Recognition of a PilZ Domain by a Helical Minibinder

A binding site that mixes hydrocarbon, aromatic rings and charged groups poses a chemical problem: its partner must cover the nonpolar surface without stranding polar atoms away from water. Here the site spanned strands, loops and a helical stretch of a PilZ domain-containing protein from Cellvibrio, and the partner was a 92-residue minibinder. All structures and binding effects described here were model predictions, not experimental findings.

Target sequence: MEHRCSERYPADIKILIYKYQLPVAIGRIKNGNRYGLFVESDLVGIKPLQQLGIEILAYRNSHKLHRYRYDAIVIHTNDGGFGMELDALDEEQAAQLMDLLHAAPVTPKESELYAMVANA

Starting binder: DEEFIESLEEKVKELEEALKEEIKELKKSLKKFKEQIKEEVREIEDVSEETRERMLRAVEKYFKKQEKLLKKQQKEWSEFIDYLKAELKAQK

Folding the sequences together gives this model.
């Protein structure tokens, strides 16, 4: 099995976390690369090999909010978060994710949590 | 093979119970998340009460849609379980 020692980039990106297409929590991507992410969250009961959805909501160039959805599998858990392996991304998806990780995009403020949920 | 079929019936019962538990946990998670978001809306300082009420209604409407999706998932899982039970009964 290939080792996951690829370089990881720091981040602080708010996300929605999904089980079975249902939003269940807010989290933050704290680091990652095109193969995996570490997510900080209060969500409990997450087990290795569990499938989750991750959604980044970000403003691009203007006030238009964009949604970026990724599927992932939990690899490990610790206090305060979990590491996950992203489903295989094509080159366009991978470039998009890496752009988001590097750009530190503007995400909805804490006081705008309803916009992260209701703007679907 | 009667013994093999009985072992499969036991597995289906285990799956049924696991899915029922998962539905309960999803309902709890969805409700908890909804209340978390409503609390954040109530704490917004720079909006009128009319605007706040509109936001709370939007959150409620969104989560009602999610609750409908959860009910649909529950129904689909129940139908799958019923299918498996019928198939195994037919093998006996």
């Amino acid at each position: 099995m290939e080792h996951r020692c690829s370089e990881r980039y720091p981040a602080d990106i708010k996300i929605l976390i999904y089980k079975y297409q249902l939003p269940v929590a807010i989290g933050r991507i704290k680091n990652g690369n095109r193969y995996g992410l570490f997510v900080e969250s209060d969500l409990v009961g997450i087990k290795p090999l569990q499938q989750l959805g991750i959604e980044i909501l970000a403003y691009r160039n203007s006030h238009k909010l964009h949604r970026y959805r990724y599927d992932a599998i939990v690899i490990h858990t610790n206090d305060g978060g979990f590491g996950m392996e992203l489903d295989a991304l094509d080159e366009e998806q991978a470039a998009q994710l890496m752009d988001l990780l590097h750009a530190a995009p503007v995400t909805p403020k804490e006081s705008e949590l309803y916009a992260m949920v209701a703007n679907a | 093979d009667e013994e093999f079929i009985e072992s499969l019936e036991e597995k289906v019962k285990e799956l049924e119970e696991a899915l029922k538990e998962e539905i309960k946990e999803l309902k709890k998670s969805l409700k908890k998340f909804k209340e978390q978001i409503k609390e954040e809306v109530r704490e917004i300082e720079d909006v009128s009460e009319e605007t706040r009420e509109r936001m709370l209604r939007a959150v409620e409407k969104y989560f009602k849609k999610q609750e409908k999706l959860l009910k649909k998932q529950q129904k689909e899982w129940s139908e799958f379980i019923d299918y498996l039970k019928a198939e195994l009964k037919a093998q006996k």

Trial 1. The I37V/L70A variant was set against the starting design, and its predicted binding was superior. In the binder's first helix, Ile37 had touched target Leu113 and Val117, whereas the smaller Val37 met Tyr114. In the second helix, Ala70 largely gave up target Leu22, which binder Leu69 now covered. Binder Glu22 also gained a salt bridge to target Lys19. Less bulk may have let the helices settle differently, and both changes were kept.

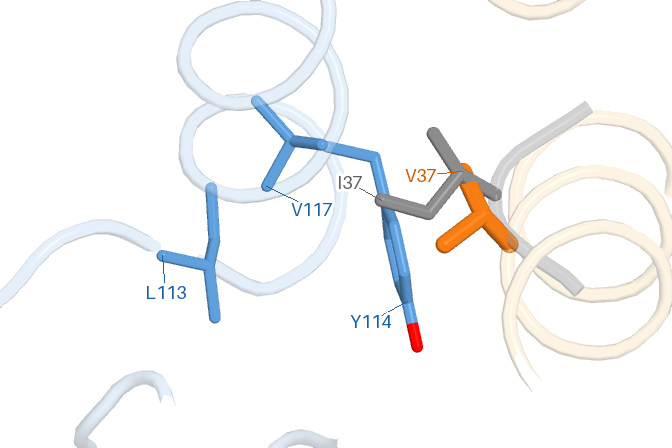
I37V beside target Leu113, Tyr114 and Val117, with the old side chain gray, the new one orange and target residues blue. Here and below, any dashes link polar atoms that lie close in one sampled model; only those that persist from model to model count as bonds in the text.

Trial 2. The E40M/L69K form was predicted to grip the target more tightly than the best design so far. Binder Glu40 had lain near the like charge of target Glu110, while neutral Met40 rested on target Ile26 and Leu113. Lys69 preserved the contact with target Leu22. Exchanging repulsion for nonpolar contact was a plausible cause, though not tested alone. Both changes were carried forward.

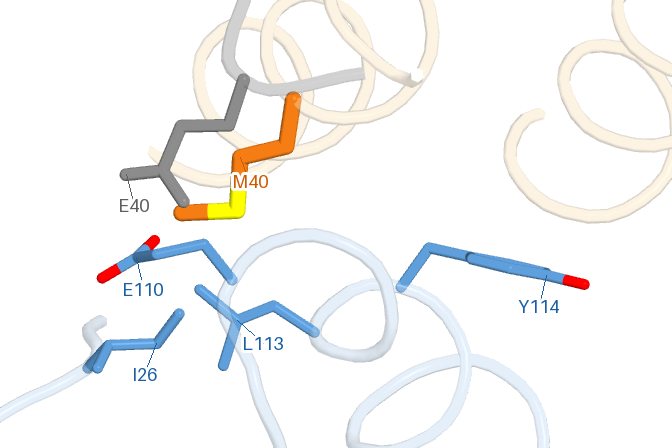
E40M with target Ile26, Glu110, Leu113 and Tyr114.

Trial 3. In silico, Q66M with A70I lowered affinity. Binder Gln66 had lain against target Pro23, but Met66 moved to target Leu22, which Ile70 also engaged. Abandoning the proline for a leucine already covered may have been a poor exchange, and the pair was discarded.

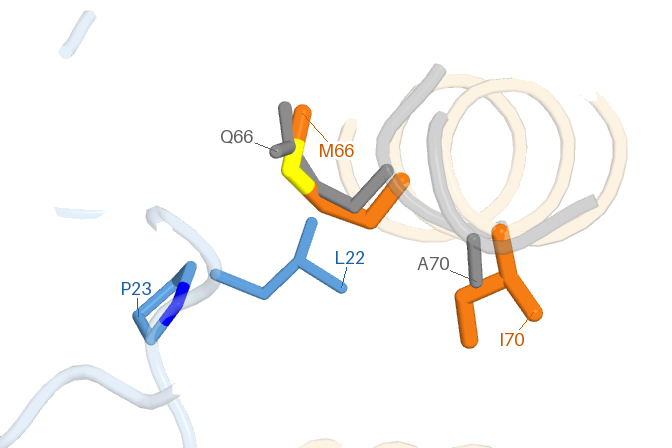
Q66M and A70I with target Leu22 and Pro23.

Trial 4. Against the best design so far, L30F/M40I showed far inferior computed binding. Binder Phe30 added target Leu22 to its predecessor's contact with Pro23, while Ile40 traded target Ile26 for Glu110. Despite some new contacts elsewhere, binder Phe33 left target Val117, and binder Glu22 lost its hydrogen bond to target Tyr20. The bulkier ring or the shorter, branched isoleucine may have disturbed the fit.

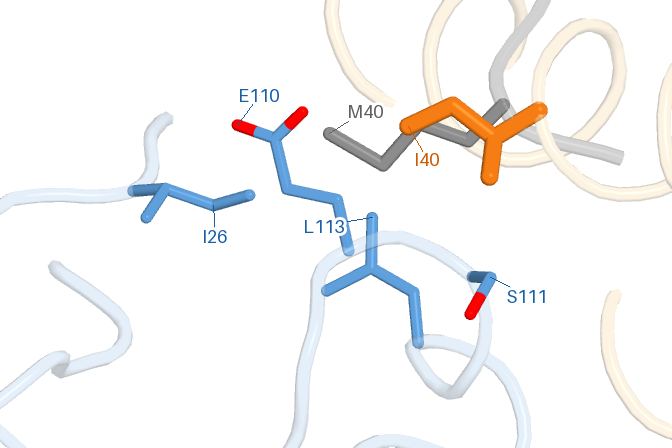
M40I with target Ile26, Glu110, Ser111 and Leu113.

Trial 5. The E2L/E22D/E25D form held the target less tightly in the model. Binder Asp22 still hydrogen-bonded to target Tyr20, but lacked the glutamate's contact with the ring and its salt bridge to Lys19. Binder Asp25 only grazed that lysine, and position 2 stayed out of contact. The lost ion pair probably mattered in this combination, which was set aside.

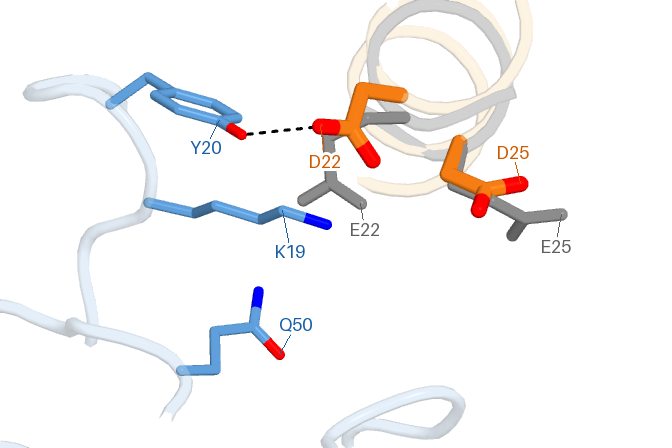
E22D and E25D with target Lys19, Tyr20 and Gln50.

Trial 6. In silico, E22V with M40N reduced affinity sharply. Binder Val22 touched target Tyr20 but could form neither the hydrogen bond nor the salt bridge. Polar Asn40 left target Ile26 and Leu113 for Tyr114. Each change apparently supplied chemistry ill suited to its surroundings.

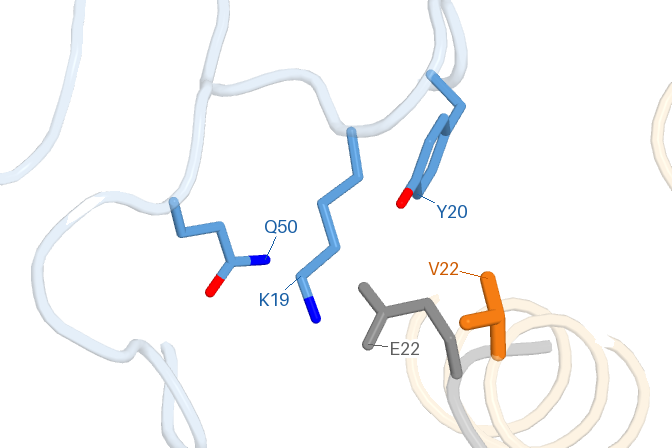
E22V with target Lys19, Tyr20 and Gln50.

Trial 7. The E22Q/L26Y/F33M variant was compared with the best design so far, and its predicted binding was far poorer. No reliable pose emerged, so new contacts could not be read. Binder Phe33 had joined target Pro23, Val24, Ala25 and Ile26 to Val117, and binder Leu26 had covered target Lys19, Tyr20 and Leu22. Reshaping both while removing the charge at binder position 22 probably undermined several supports at once.

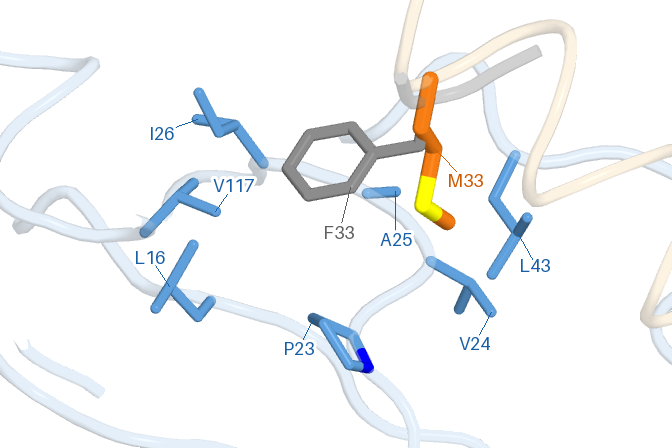
F33M, laid onto the earlier pose, with target Pro23 to Ile26 and Val117.

Trial 8. The L26R/F33Y form was expected to grip far more weakly. Its placement was also uncertain. Binder Arg26 would have brought positive charge near target Lys19, and Tyr33 a hydroxyl into a nonpolar patch, so either could have been costly.

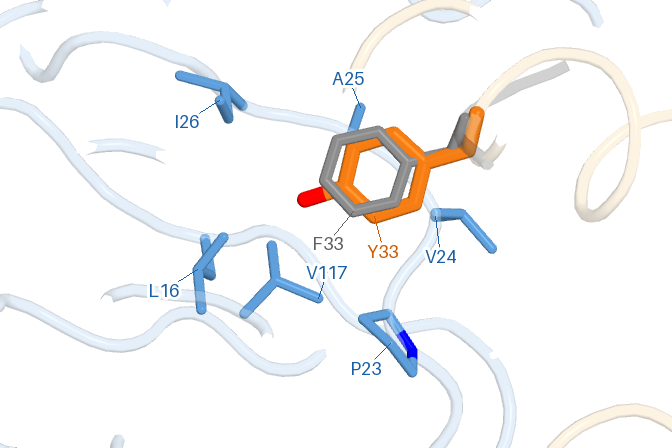
F33Y, overlaid on the earlier pose, with target Pro23 to Ile26 and Val117.

Trial 9. In silico, L26V with F33S caused a large fall in affinity. The model could not place the binder with confidence. Both side chains were smaller than the originals, and serine was polar, which suggested that the target's strand surface would be poorly covered.

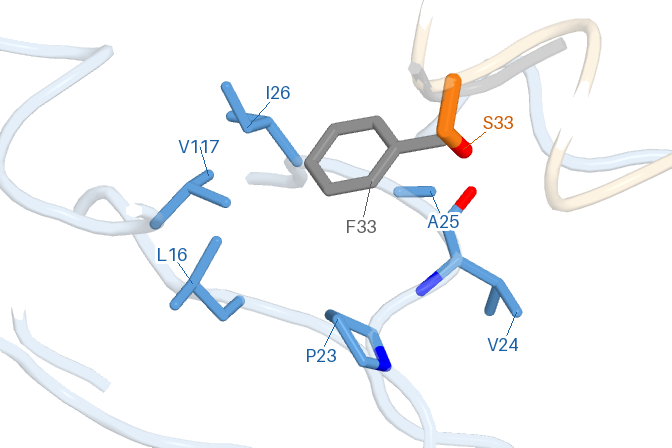
F33S, superimposed on the earlier pose, with target Pro23 to Ile26 and Val117.

Trial 10. Set against the best design so far, M55E/F63Q had much weaker predicted binding. In the binder's second helix, Met55 had rested on target Tyr114 and Phe63 on target Val117. Glu55 scarcely reached the tyrosine, and Gln63 made no lasting contact. These polar groups presumably offered little to the target's hydrophobic helical face.

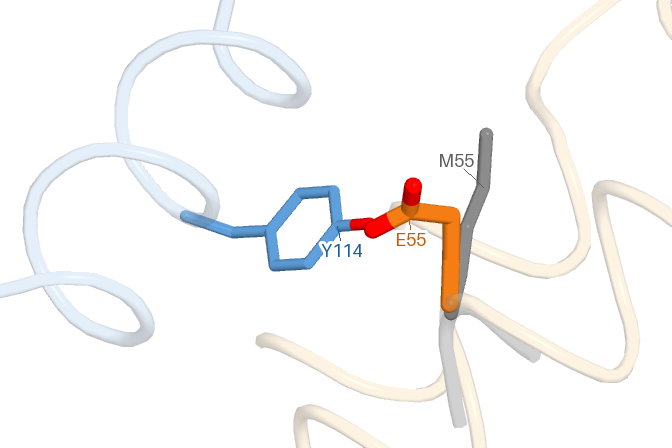
M55E with target Tyr114.

Trial 11. The K13E/K32E/V59T form gripped less tightly in the calculation. Binder Val59 had touched target Tyr114, whereas Thr59, similar in shape but polar, only brushed Ala118. Binder position 32 lost a marginal contact with target Asp42, and position 13 had none before or after. The uncovered tyrosine offered one explanation, although the two charge reversals could also have contributed.

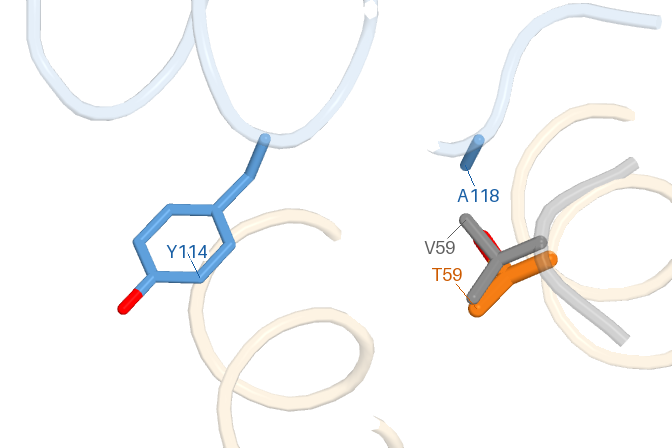
V59T with target Tyr114 and Ala118.

Trial 12. In silico, E22D, I23M and Q66Y together raised affinity. Binder Tyr66 spanned target Leu22 and Pro23 and hydrogen-bonded to the backbone of Val117 and Ala118, although binder Tyr62 released Pro23 and Val117. Binder Met23 reached target Tyr20, which Ile23 had not. Unlike in trial 5, Asp22 retained the glutamate's interactions and added a hydrogen bond to target Gln50, so its value seemed to depend on context. Binder Gln36 also bonded to target Asp42. No single change could be credited, and all three entered the best design so far.

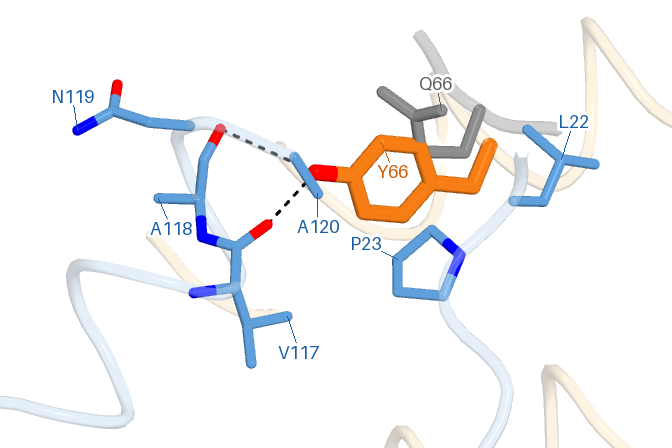
Q66Y with target Leu22, Pro23 and Val117 to Ala120.

Trial 13. The V37L/E43Q variant was measured in the model against this new design, and its predicted binding was about the same. Binder Leu37 touched target Val117 instead of Tyr114, apparently an even trade. Binder Gln43 removed a like charge near target Glu110 but formed no contact of its own. Neither change was adopted.

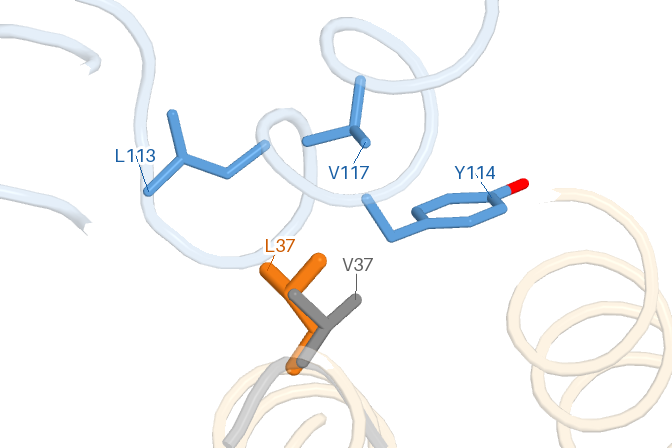
V37L with target Leu113, Tyr114 and Val117.

Trial 14. The L26S/W77L form was predicted to hold the target far less tightly. Binder Ser26 kept target Tyr20 but lost Lys19 and Leu22. Binder Trp77 had both rested on and hydrogen-bonded to that tyrosine, and Leu77 did neither. The enclosure around target Tyr20 was evidently thinned on both helices.

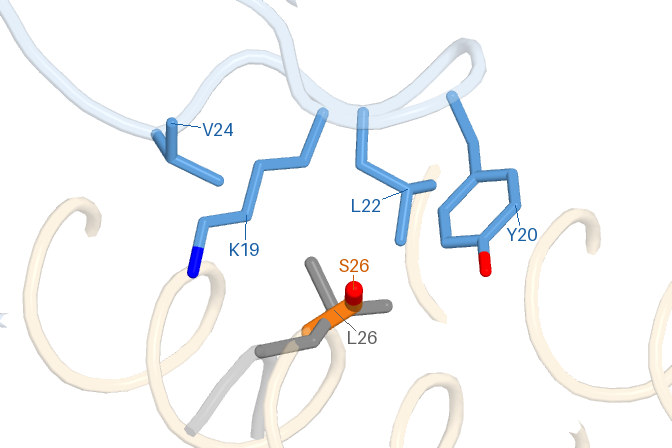
L26S with target Lys19, Tyr20, Leu22 and Val24.

Trial 15. In silico, K32Q, F33H and V41Y lowered affinity greatly. No dependable pose was found. Binder Lys32 had made no steady contact, so likelier causes were the polar histidine in the phenylalanine's patch or crowding where binder Val41 had met target Tyr114.

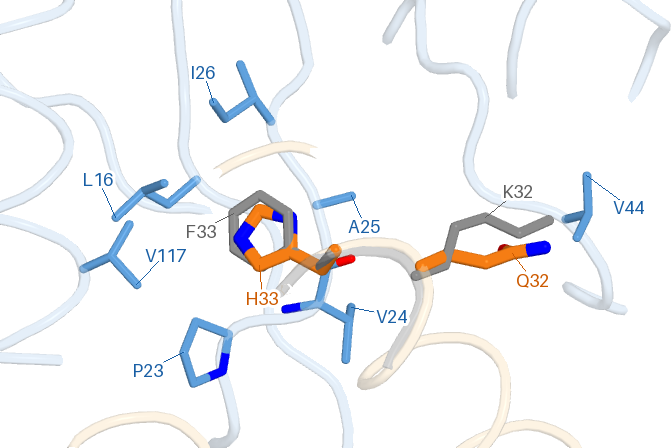
F33H and K32Q, laid onto the earlier pose, with target Pro23 to Ile26, Val44 and Val117.

Trial 16. Compared with the best design so far, L26S/F33L showed far inferior modelled binding. Binder Leu33 still covered target Pro23 through Ile26 but no longer reached Val117, while Ser26 again touched only target Tyr20. Leucine seemed too small to bridge strand and helix, although the serine obscured its share of the loss.

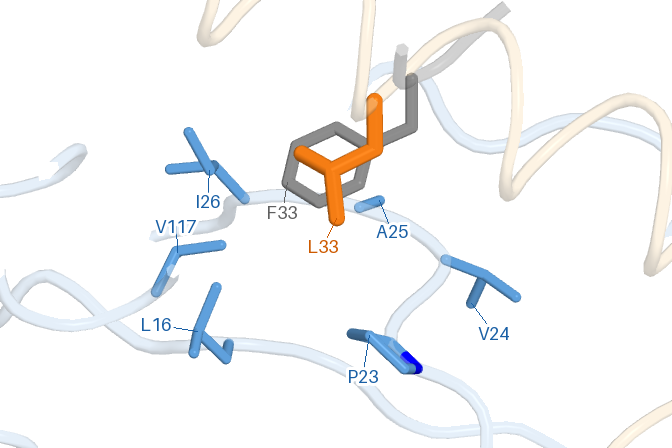
F33L with target Pro23 to Ile26 and Val117.

The best design overall came from trial 12 and carried E22D, I23M, I37V, E40M, Q66Y, L69K and L70A. Its interface was modelled with confidence, and its predicted binding far exceeded that of the starting design.

Final binder: DEEFIESLEEKVKELEEALKEDMKELKKSLKKFKEQVKEMVREIEDVSEETRERMLRAVEKYFKKYEKKAKKQQKEWSEFIDYLKAELKAQK

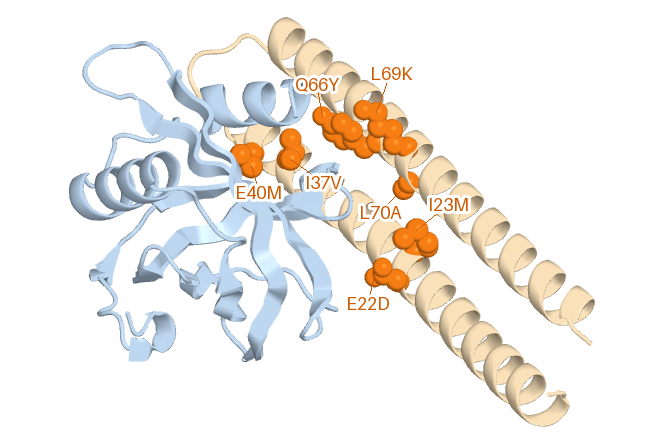
The final complex, with the target pale blue, the binder pale orange and side chains that differ from the start as orange spheres.

The predictions favored a broad nonpolar surface joining the target's strand to its helix. At its center, binder Phe33 reached from target Ile26 to Val117, and binder Leu26 covered target Lys19, Tyr20 and Leu22. Every variant that replaced either fared far worse, though always with other changes present. Along the target helix, the favored binder side chains were hydrophobic: valine or leucine at 37, methionine at 40 and 55, valine at 41 and 59, and phenylalanine at 63.

Polar groups were favored where they found partners. These included an acid at binder position 22 for target Lys19 and Tyr20, Trp77 for the same tyrosine, and Tyr66 for the helix backbone. The predictions argued against an acid at binder position 40, polar replacements within the hydrophobic surface, and smaller side chains at 26 and 33.